Interviewer: The target is a PRC-barrel domain-containing protein from Deinococcus.

Target sequence: MPDQTSSESTVWASELMGALVRTDEGGQVARVTGLVMFPPHGVVALQVQPVGAAEPPHTHGQARVLLFDAALGYVPGEVRVASADDVVPAFKLPTLLSRLSSTTLPQLGSPVRTTGGKQVGFLWDVCVDRFTGELRQYRIGSTWIPDPGDRGVLISSRLWSCTAGELTMPEEDAALVLDLLGQLSRPA

Starting binder: MKRKRSKFRKLLEKYGDKFEKIFEKFLKELDKAAKSGDTEAIRKAISEFFKRKKKLKKSIRKALE

Here is the predicted structure of the unmutated complex.
Amino acid sequence: MPDQTSSESTVWASELMGALVRTDEGGQVARVTGLVMFPPHGVVALQVQPVGAAEPPHTHGQARVLLFDAALGYVPGEVRVASADDVVPAFKLPTLLSRLSSTTLPQLGSPVRTTGGKQVGFLWDVCVDRFTGELRQYRIGSTWIPDPGDRGVLISSRLWSCTAGELTMPEEDAALVLDLLGQLSRPA
Amino acid sequence: MKRKRSKFRKLLEKYGDKFEKIFEKFLKELDKAAKSGDTEAIRKAISEFFKRKKKLKKSIRKALE
Repeated sequence: MPDQTSSESTVWASELMGALVRTDEGGQVARVTGLVMFPPHGVVALQVQPVGAAEPPHTHGQARVLLFDAALGYVPGEVRVASADDVVPAFKLPTLLSRLSSTTLPQLGSPVRTTGGKQVGFLWDVCVDRFTGELRQYRIGSTWIPDPGDRGVLISSRLWSCTAGELTMPEEDAALVLDLLGQLSRPA
Repeated sequence: MKRKRSKFRKLLEKYGDKFEKIFEKFLKELDKAAKSGDTEAIRKAISEFFKRKKKLKKSIRKALE
């Protein structure tokens, strides 16, 4: 079953973190360092760091981005692009998009709360549609960093949103998720 | 096979232009909303971008069938 295309082709955000951005000829361009995502909708861009640049810490401020839709494809650990030119300096994007990605957008590890402000857990992972960039599911855990022995709770992203850099869950979903998280993280 | 790839590339170029226009509209709407401090306009701009993108991507997928 080589080269199988799924009708529900997805990739996890954690599988994209640290992924290598490569051209069709196999040239290595960059590595993924972050996602610019807008719950409940999708990923707009990837934050990336150029490969092979042993840059001093003082070169910060020339962040690079790859628009989600500029890539040819997404698989675990790899993002394919047509050209190195698809990776652009972040200042080429509107200032708002850059500011939103750095200060107000959720990241892996972001707190998850209810609309009423109750703490639910932390965002461990996000399932992303490879073709559209839509967020399909969230993986929520009880701790700040994913525990390898804990799978967390998978919840549909359809009705969730982002507020002040935190993922916001409707109250009706929270009771079940809190119960499942309590069972999974029950103290000894 | 080669003929399919040429047709595929031309289709992607055509829809690439359409996507660029959708993305530019998104950025303009987002920038305007941010300057006015209108958080509902920000959310609307994001929602409309994904809606337009989804419709375009559906058209591409159908054209490749």

Designer: All structures and binding changes here are computed predictions, not observations.

Interviewer: The first trial swaps binder F to Y at position 50 and K to A at 57. Claim: it beats the starting design. Agree?

Designer: Disagree; predicted binding is worse. F50 originally rests against target H41, G42 and V44, while K57 forms a salt bridge with target D69. Alanine cannot make that bridge, but the variant has no reliable pose, so the cause is uncertain.

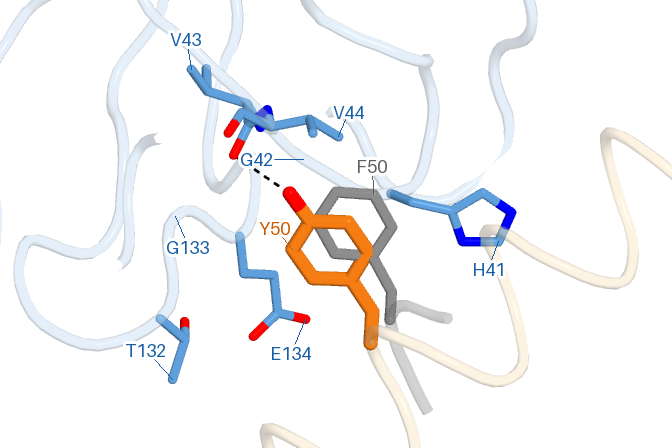
F to Y at position 50 near target H41, G42 and V44, with the old side chain gray, the new orange and target residues blue. Each close-up shows one of several predicted models, with close polar atoms joined by dashes; the text follows the consensus of the predictions, so the two can differ.

Interviewer: Take F to L at 19 and 49, K to M at 53, and K to R at 57. Improvement or regression?

Designer: A predicted regression, with uncertain placement. All four original residues touch target D69, F49 only lightly. Methionine cannot keep K53's salt bridge there, which may contribute.

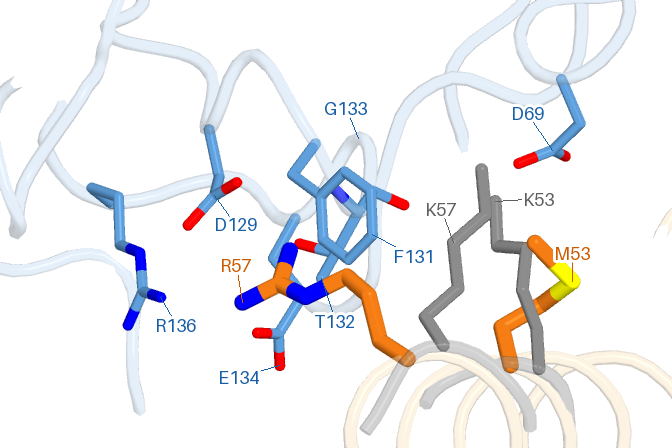
K to M at 53 and K to R at 57, overlaid on the earlier pose near target D69 and T132.

Interviewer: Any benefit from L to T at 30, I to V at 46, F to H at 49 and K to R at 57?

Designer: None; it's a predicted liability, without a dependable pose. Binder L30 covers target L96 and L100, and I46 meets target F38 and H41. Smaller replacements plausibly bury less of those surfaces.

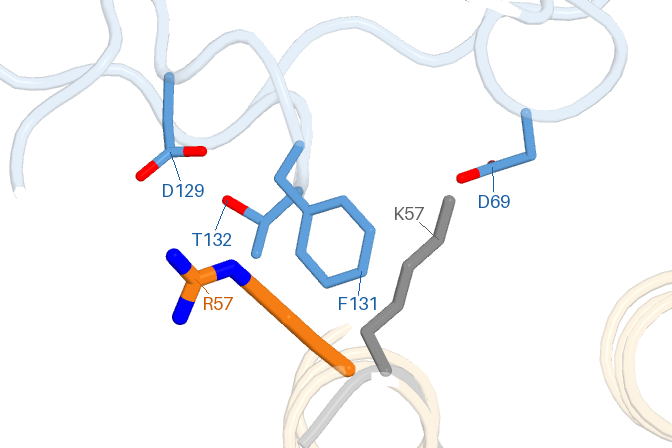
K to R at 57, overlaid on the earlier pose near target D69 and F131.

Interviewer: Is binding worse with F to I at 26, S to E at 47, F to Y at 49 and K to L at 53?

Designer: Yes, predicted worse. The first three positions only graze the target, whereas K53 pairs with target D69 and hydrogen-bonds to T132's backbone. Leucine can do neither, though the unresolved pose leaves blame open.

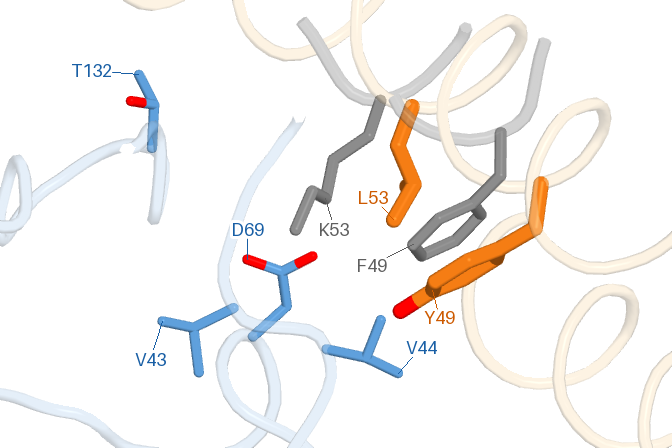
K to L at 53 and F to Y at 49, near target V44 and D69.

Interviewer: Do L to P at 27, L to M at 30 and K to R at 57 give the target a stronger partner?

Designer: No, a weaker one is predicted, with no trustworthy pose. L27, in the binder's first helix, lies against target P94. Proline lacks the backbone hydrogen a helix needs and may distort it.

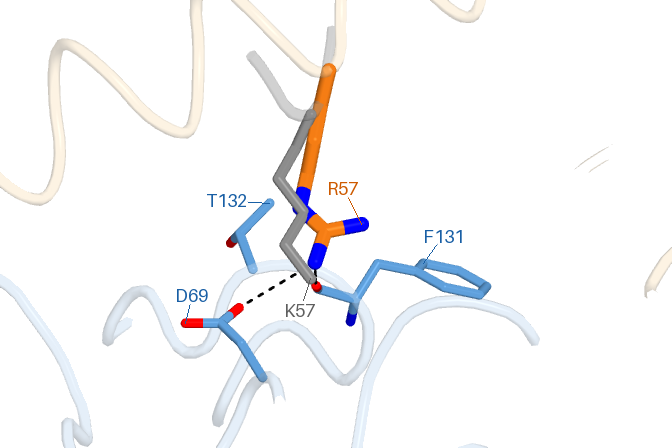
K to R at 57, near target D69, F131 and T132.

Interviewer: Is binding gained or reduced with F to Y at 50 and K to R at 53?

Designer: Reduced, in the prediction, and the pose is doubtful. Arginine keeps the charge facing target D69, and tyrosine keeps the ring, so extra bulk or the new hydroxyl might be responsible.

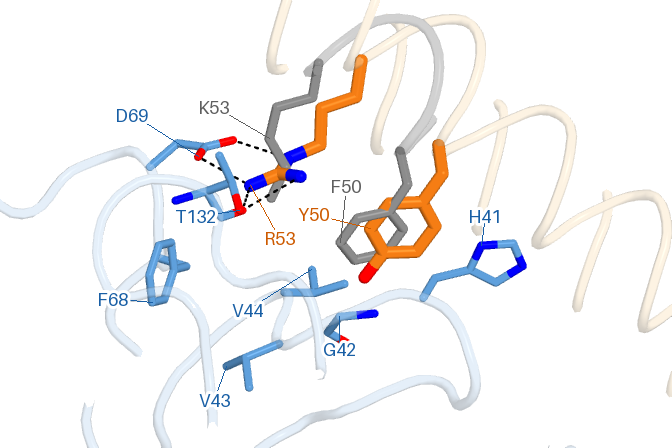
F to Y at 50 and K to R at 53, near target H41, V44 and D69.

Interviewer: Claim: L to I at 27, I to T at 46, K to N at 53 and R to V at 61 improve binding. Agree?

Designer: Disagree; it's modelled as worse and can't be placed reliably. Threonine brings polarity where binder I46 meets target F38, and valine may fall short of target F131, which R61 reaches.

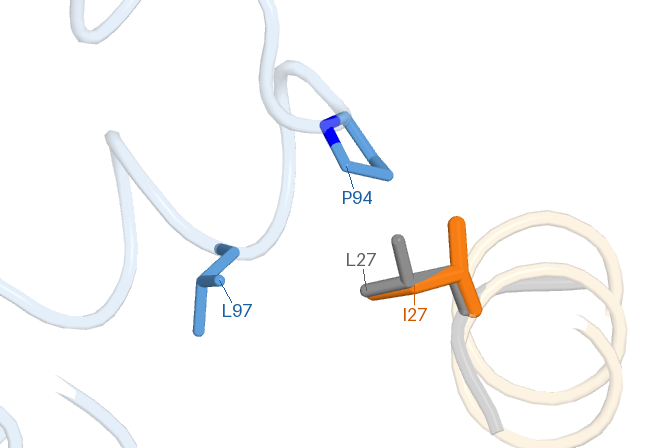
L to I at 27, overlaid on the earlier pose near target P94 and L97.

Interviewer: F to L at 50 with K to Q at 53: improvement or regression?

Designer: A predicted regression, again lacking a credible pose. Both leucine and tyrosine at 50 appear in losing variants, hinting that phenylalanine fits target H41 through V44 best, though neither swap comes alone.

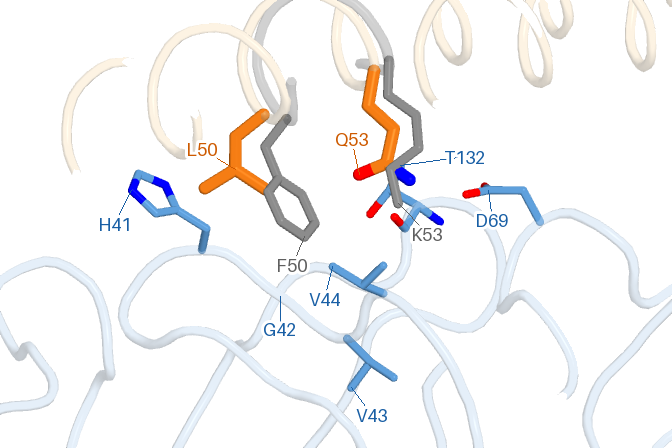
F to L at 50 and K to Q at 53, overlaid on the earlier pose near target H41, V44 and D69.

Interviewer: Any benefit from R to Y at 5, F to K at 8, D to E at 31 and R to Q at 61?

Designer: Yes, a predicted benefit, making this the best design so far. The pose shifts, and binder position 8, previously unengaged, rests on target L72, presumably through lysine's hydrocarbon stem. Binder Q61 retains target F131, while Y5 and E31 make no lasting contact. No swap earns sole credit.

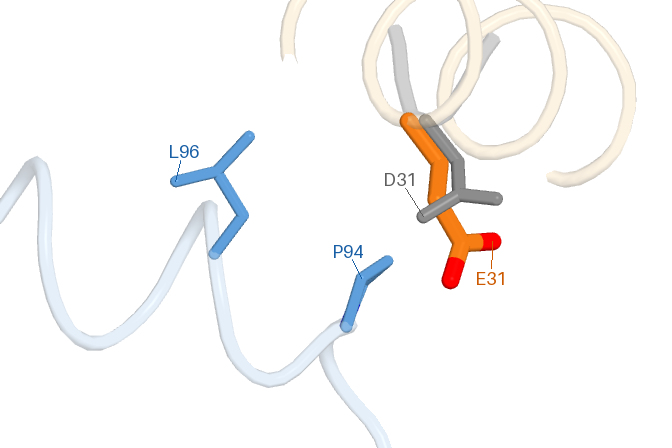
D to E at 31, near target P94 and L96.

Interviewer: Is that design worse with E to L at 24 and K to V at 53?

Designer: Yes, predicted far worse, with no dependable pose. Valine cannot reproduce K53's bonds to target D69 and T132. Binder E24 has no stable target contact, but replacing it exposes a greasy side chain. Either could matter.

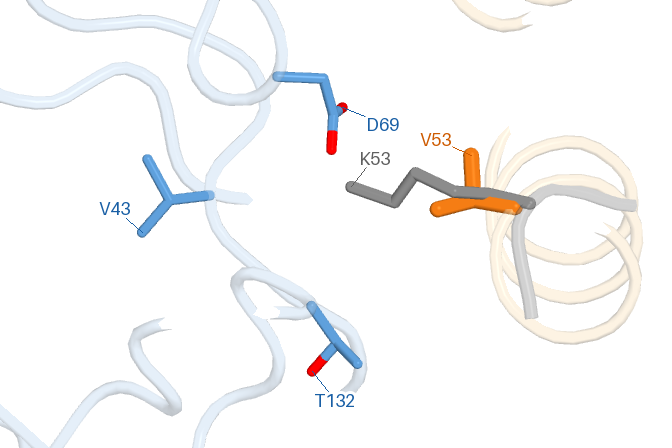
K to V at 53, overlaid on the earlier pose near target D69 and T132.

Interviewer: Do R to K at 9, R to Q at 43 and K to Q at 57 make a stronger partner?

Designer: Yes, predicted stronger, so all three stay. Binder Q57 trades the salt bridge with target D69 for a hydrogen bond, and moves its backbone bond from target F131 to T132. Binder K9 keeps the bridge to target D24 and adds L72; Q43 stays unengaged. Binder Y5 also settles on target L72 and R80, and F26 on target F38.

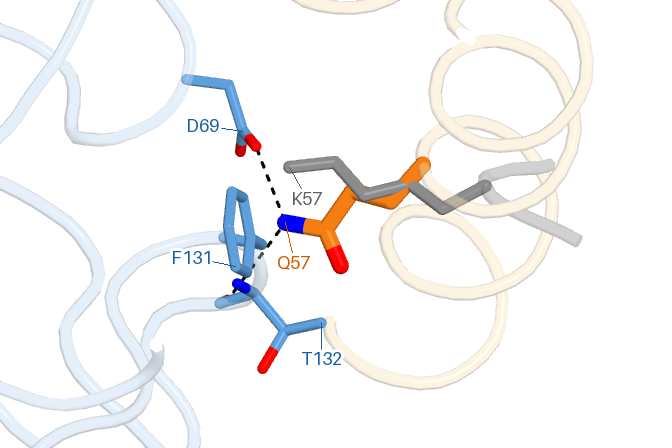
K to Q at 57, near target D69, F131 and T132.

Interviewer: Is binding gained or reduced with K to R at 8 and K to L at 35?

Designer: Reduced, by prediction. Binder R8 adds contacts with target A71 and F131, but L35 loses a light touch on target R99. The binder also loses packing on target A82 and F38, and Q57's bond to T132, perhaps outweighing the additions.

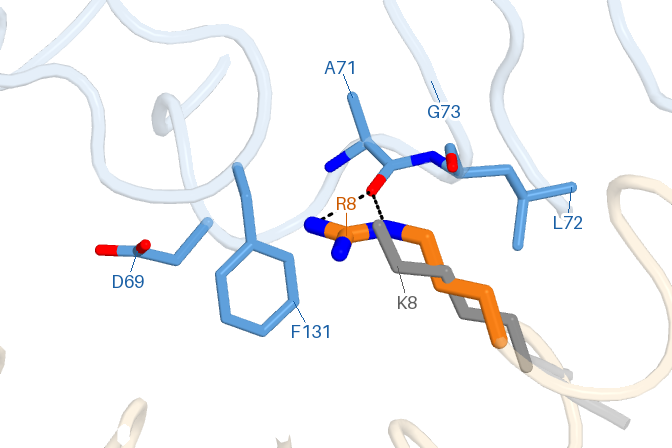
K to R at 8, near target A71, L72 and F131.

Interviewer: Claim: K to E at 8 with Q to N at 61 beats the best design so far. Agree?

Designer: Disagree; predicted binding is far worse. Binder E8 pairs with target R130 but abandons L72, and the shorter N61 loses target F131. Packing on target A82, V44 and F38 also goes, suggesting one new salt bridge cannot repay a disturbed fit.

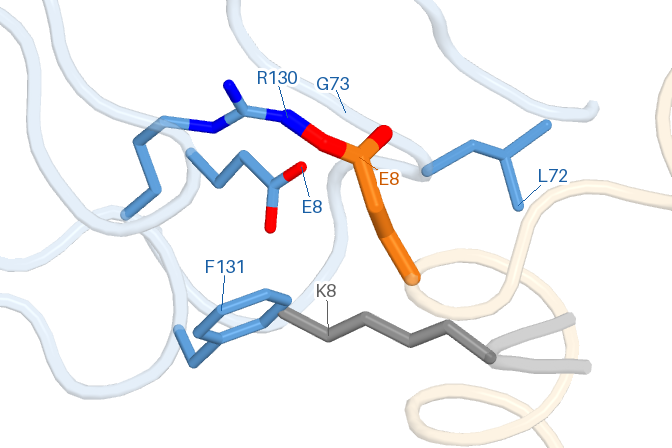
K to E at 8 near target L72, R130 and F131, with the old binder overlaid on the new pose.

Interviewer: K to D at 35 with F to Y at 49: improvement or regression?

Designer: A predicted improvement, and both carry forward. Binder K35 brushes target R99, a like charge; aspartate makes a salt bridge instead, a plausible source of the gain. Binder Y49 keeps the ring contact with target V44, while F23 gains target L93 and K53 bonds to target V43's backbone.

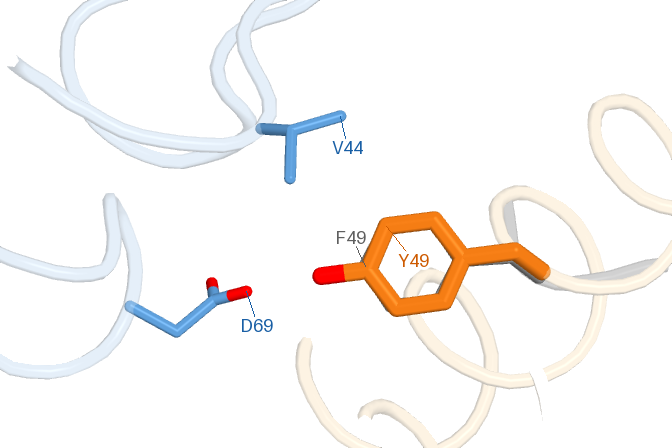
F to Y at 49, near target V44 and D69.

Interviewer: Any benefit from F to L at 19, F to Y at 23, A to R at 34 and I to L at 42?

Designer: None; it's a large predicted liability. Binder L19 hardly reaches target D69, Y23 keeps target L67 but loses V44 and L93, and L42 leaves target L100. Binder R34 brings positive charge near target R99. The thinner hydrophobic packing probably hurts.

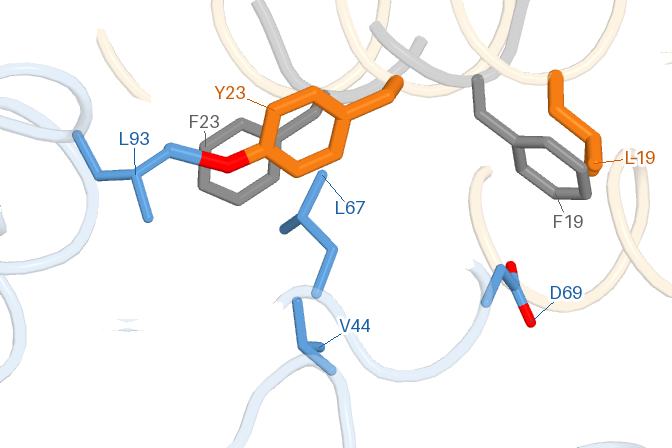
F to Y at 23 and F to L at 19, near target V44, L67, D69 and L93.

Interviewer: Is binding worse with K to Y at 8, E to D at 29 and Q to K at 57?

Designer: Yes, predicted far worse. Binder Y8 touches more residues but loses the backbone bond to target L72. Binder K57 leaves target D69 for D129, landing near positive R136; D29 stays unengaged. Binder F19, F23 and F26 all lose packing, which may be the greater cost.

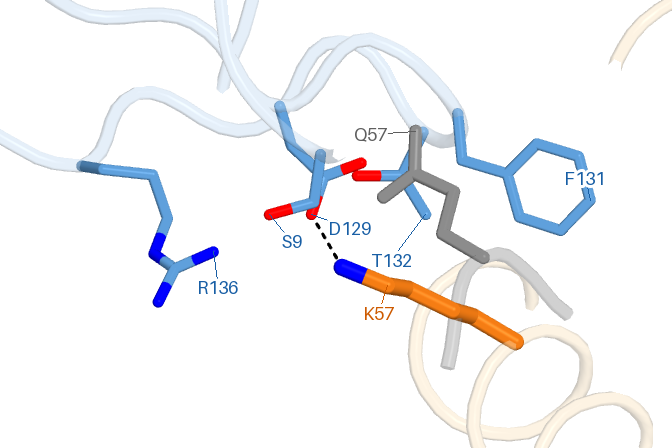
Q to K at 57 near target D129, T132 and R136, with the old binder overlaid on the new pose.

Interviewer: Do K to D at 28 and K to V at 53 make a stronger partner?

Designer: Yes, predicted stronger, and both stay. Binder position 28, previously unengaged, now bridges to target K92. V53 gives up lysine's bonds to target V43 and D69, while binder F23 trades target L93 for V65 and F26 gains target V44. Valine at 53 also features in an earlier heavy loss, so its accompanying swaps and background evidently matter.

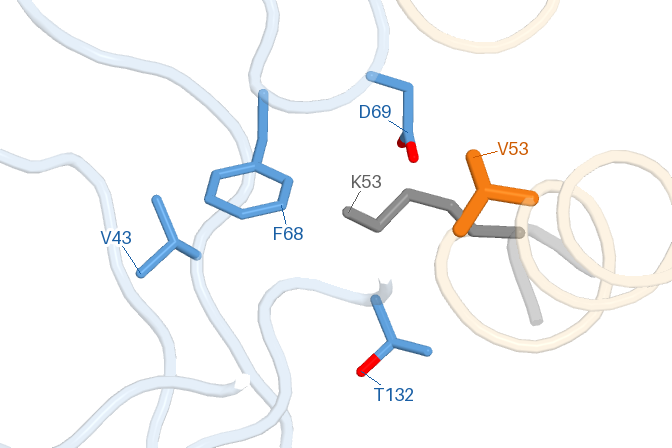
K to V at 53, near target V43, D69 and T132.

Interviewer: Which design is best overall?

Designer: That one, predicted to bind far better than the start, with a confidently modelled interface.

Final binder: MKRKYSKKKKLLEKYGDKFEKIFEKFLDELEKAADSGDTEAIQKAISEYFKRVKKLQKSIQKALE

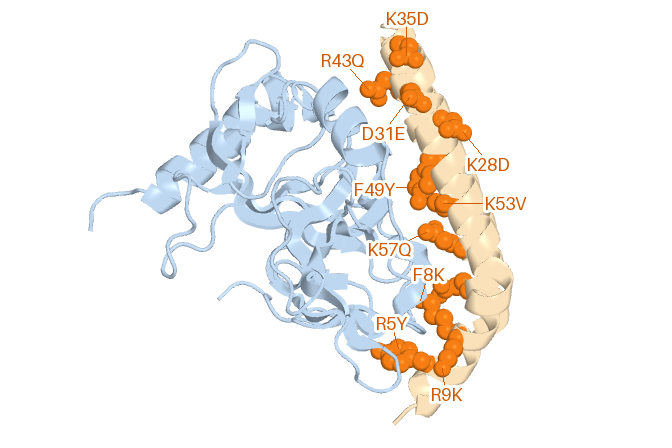
The final complex, target pale blue and binder pale orange, with side chains changed from the start as orange spheres.

Interviewer: What does this target want from a binder?

Designer: The predictions favor an aromatic center: binder F23, F26, Y49 and F50 around target V44, with F19 against target D69. Aliphatic side chains at 27, 30, 42 and 46 cover target L96, L100 and F38. Binder Y5, K8 and K9 gather around target L72, and Q57 hydrogen-bonds to target D69 and T132.

They also favor complementary charges: binder acids at 28, 31 and 35 facing target K92 and R99, and lysines at 9 and 54 facing target D24 and E134. Lysine at 53 is dispensable in the final setting.

Since swaps always come in groups, the cautions are tentative: avoid replacing F23, F50 or K8, putting proline in a helix, or chasing new contacts at the expense of central packing.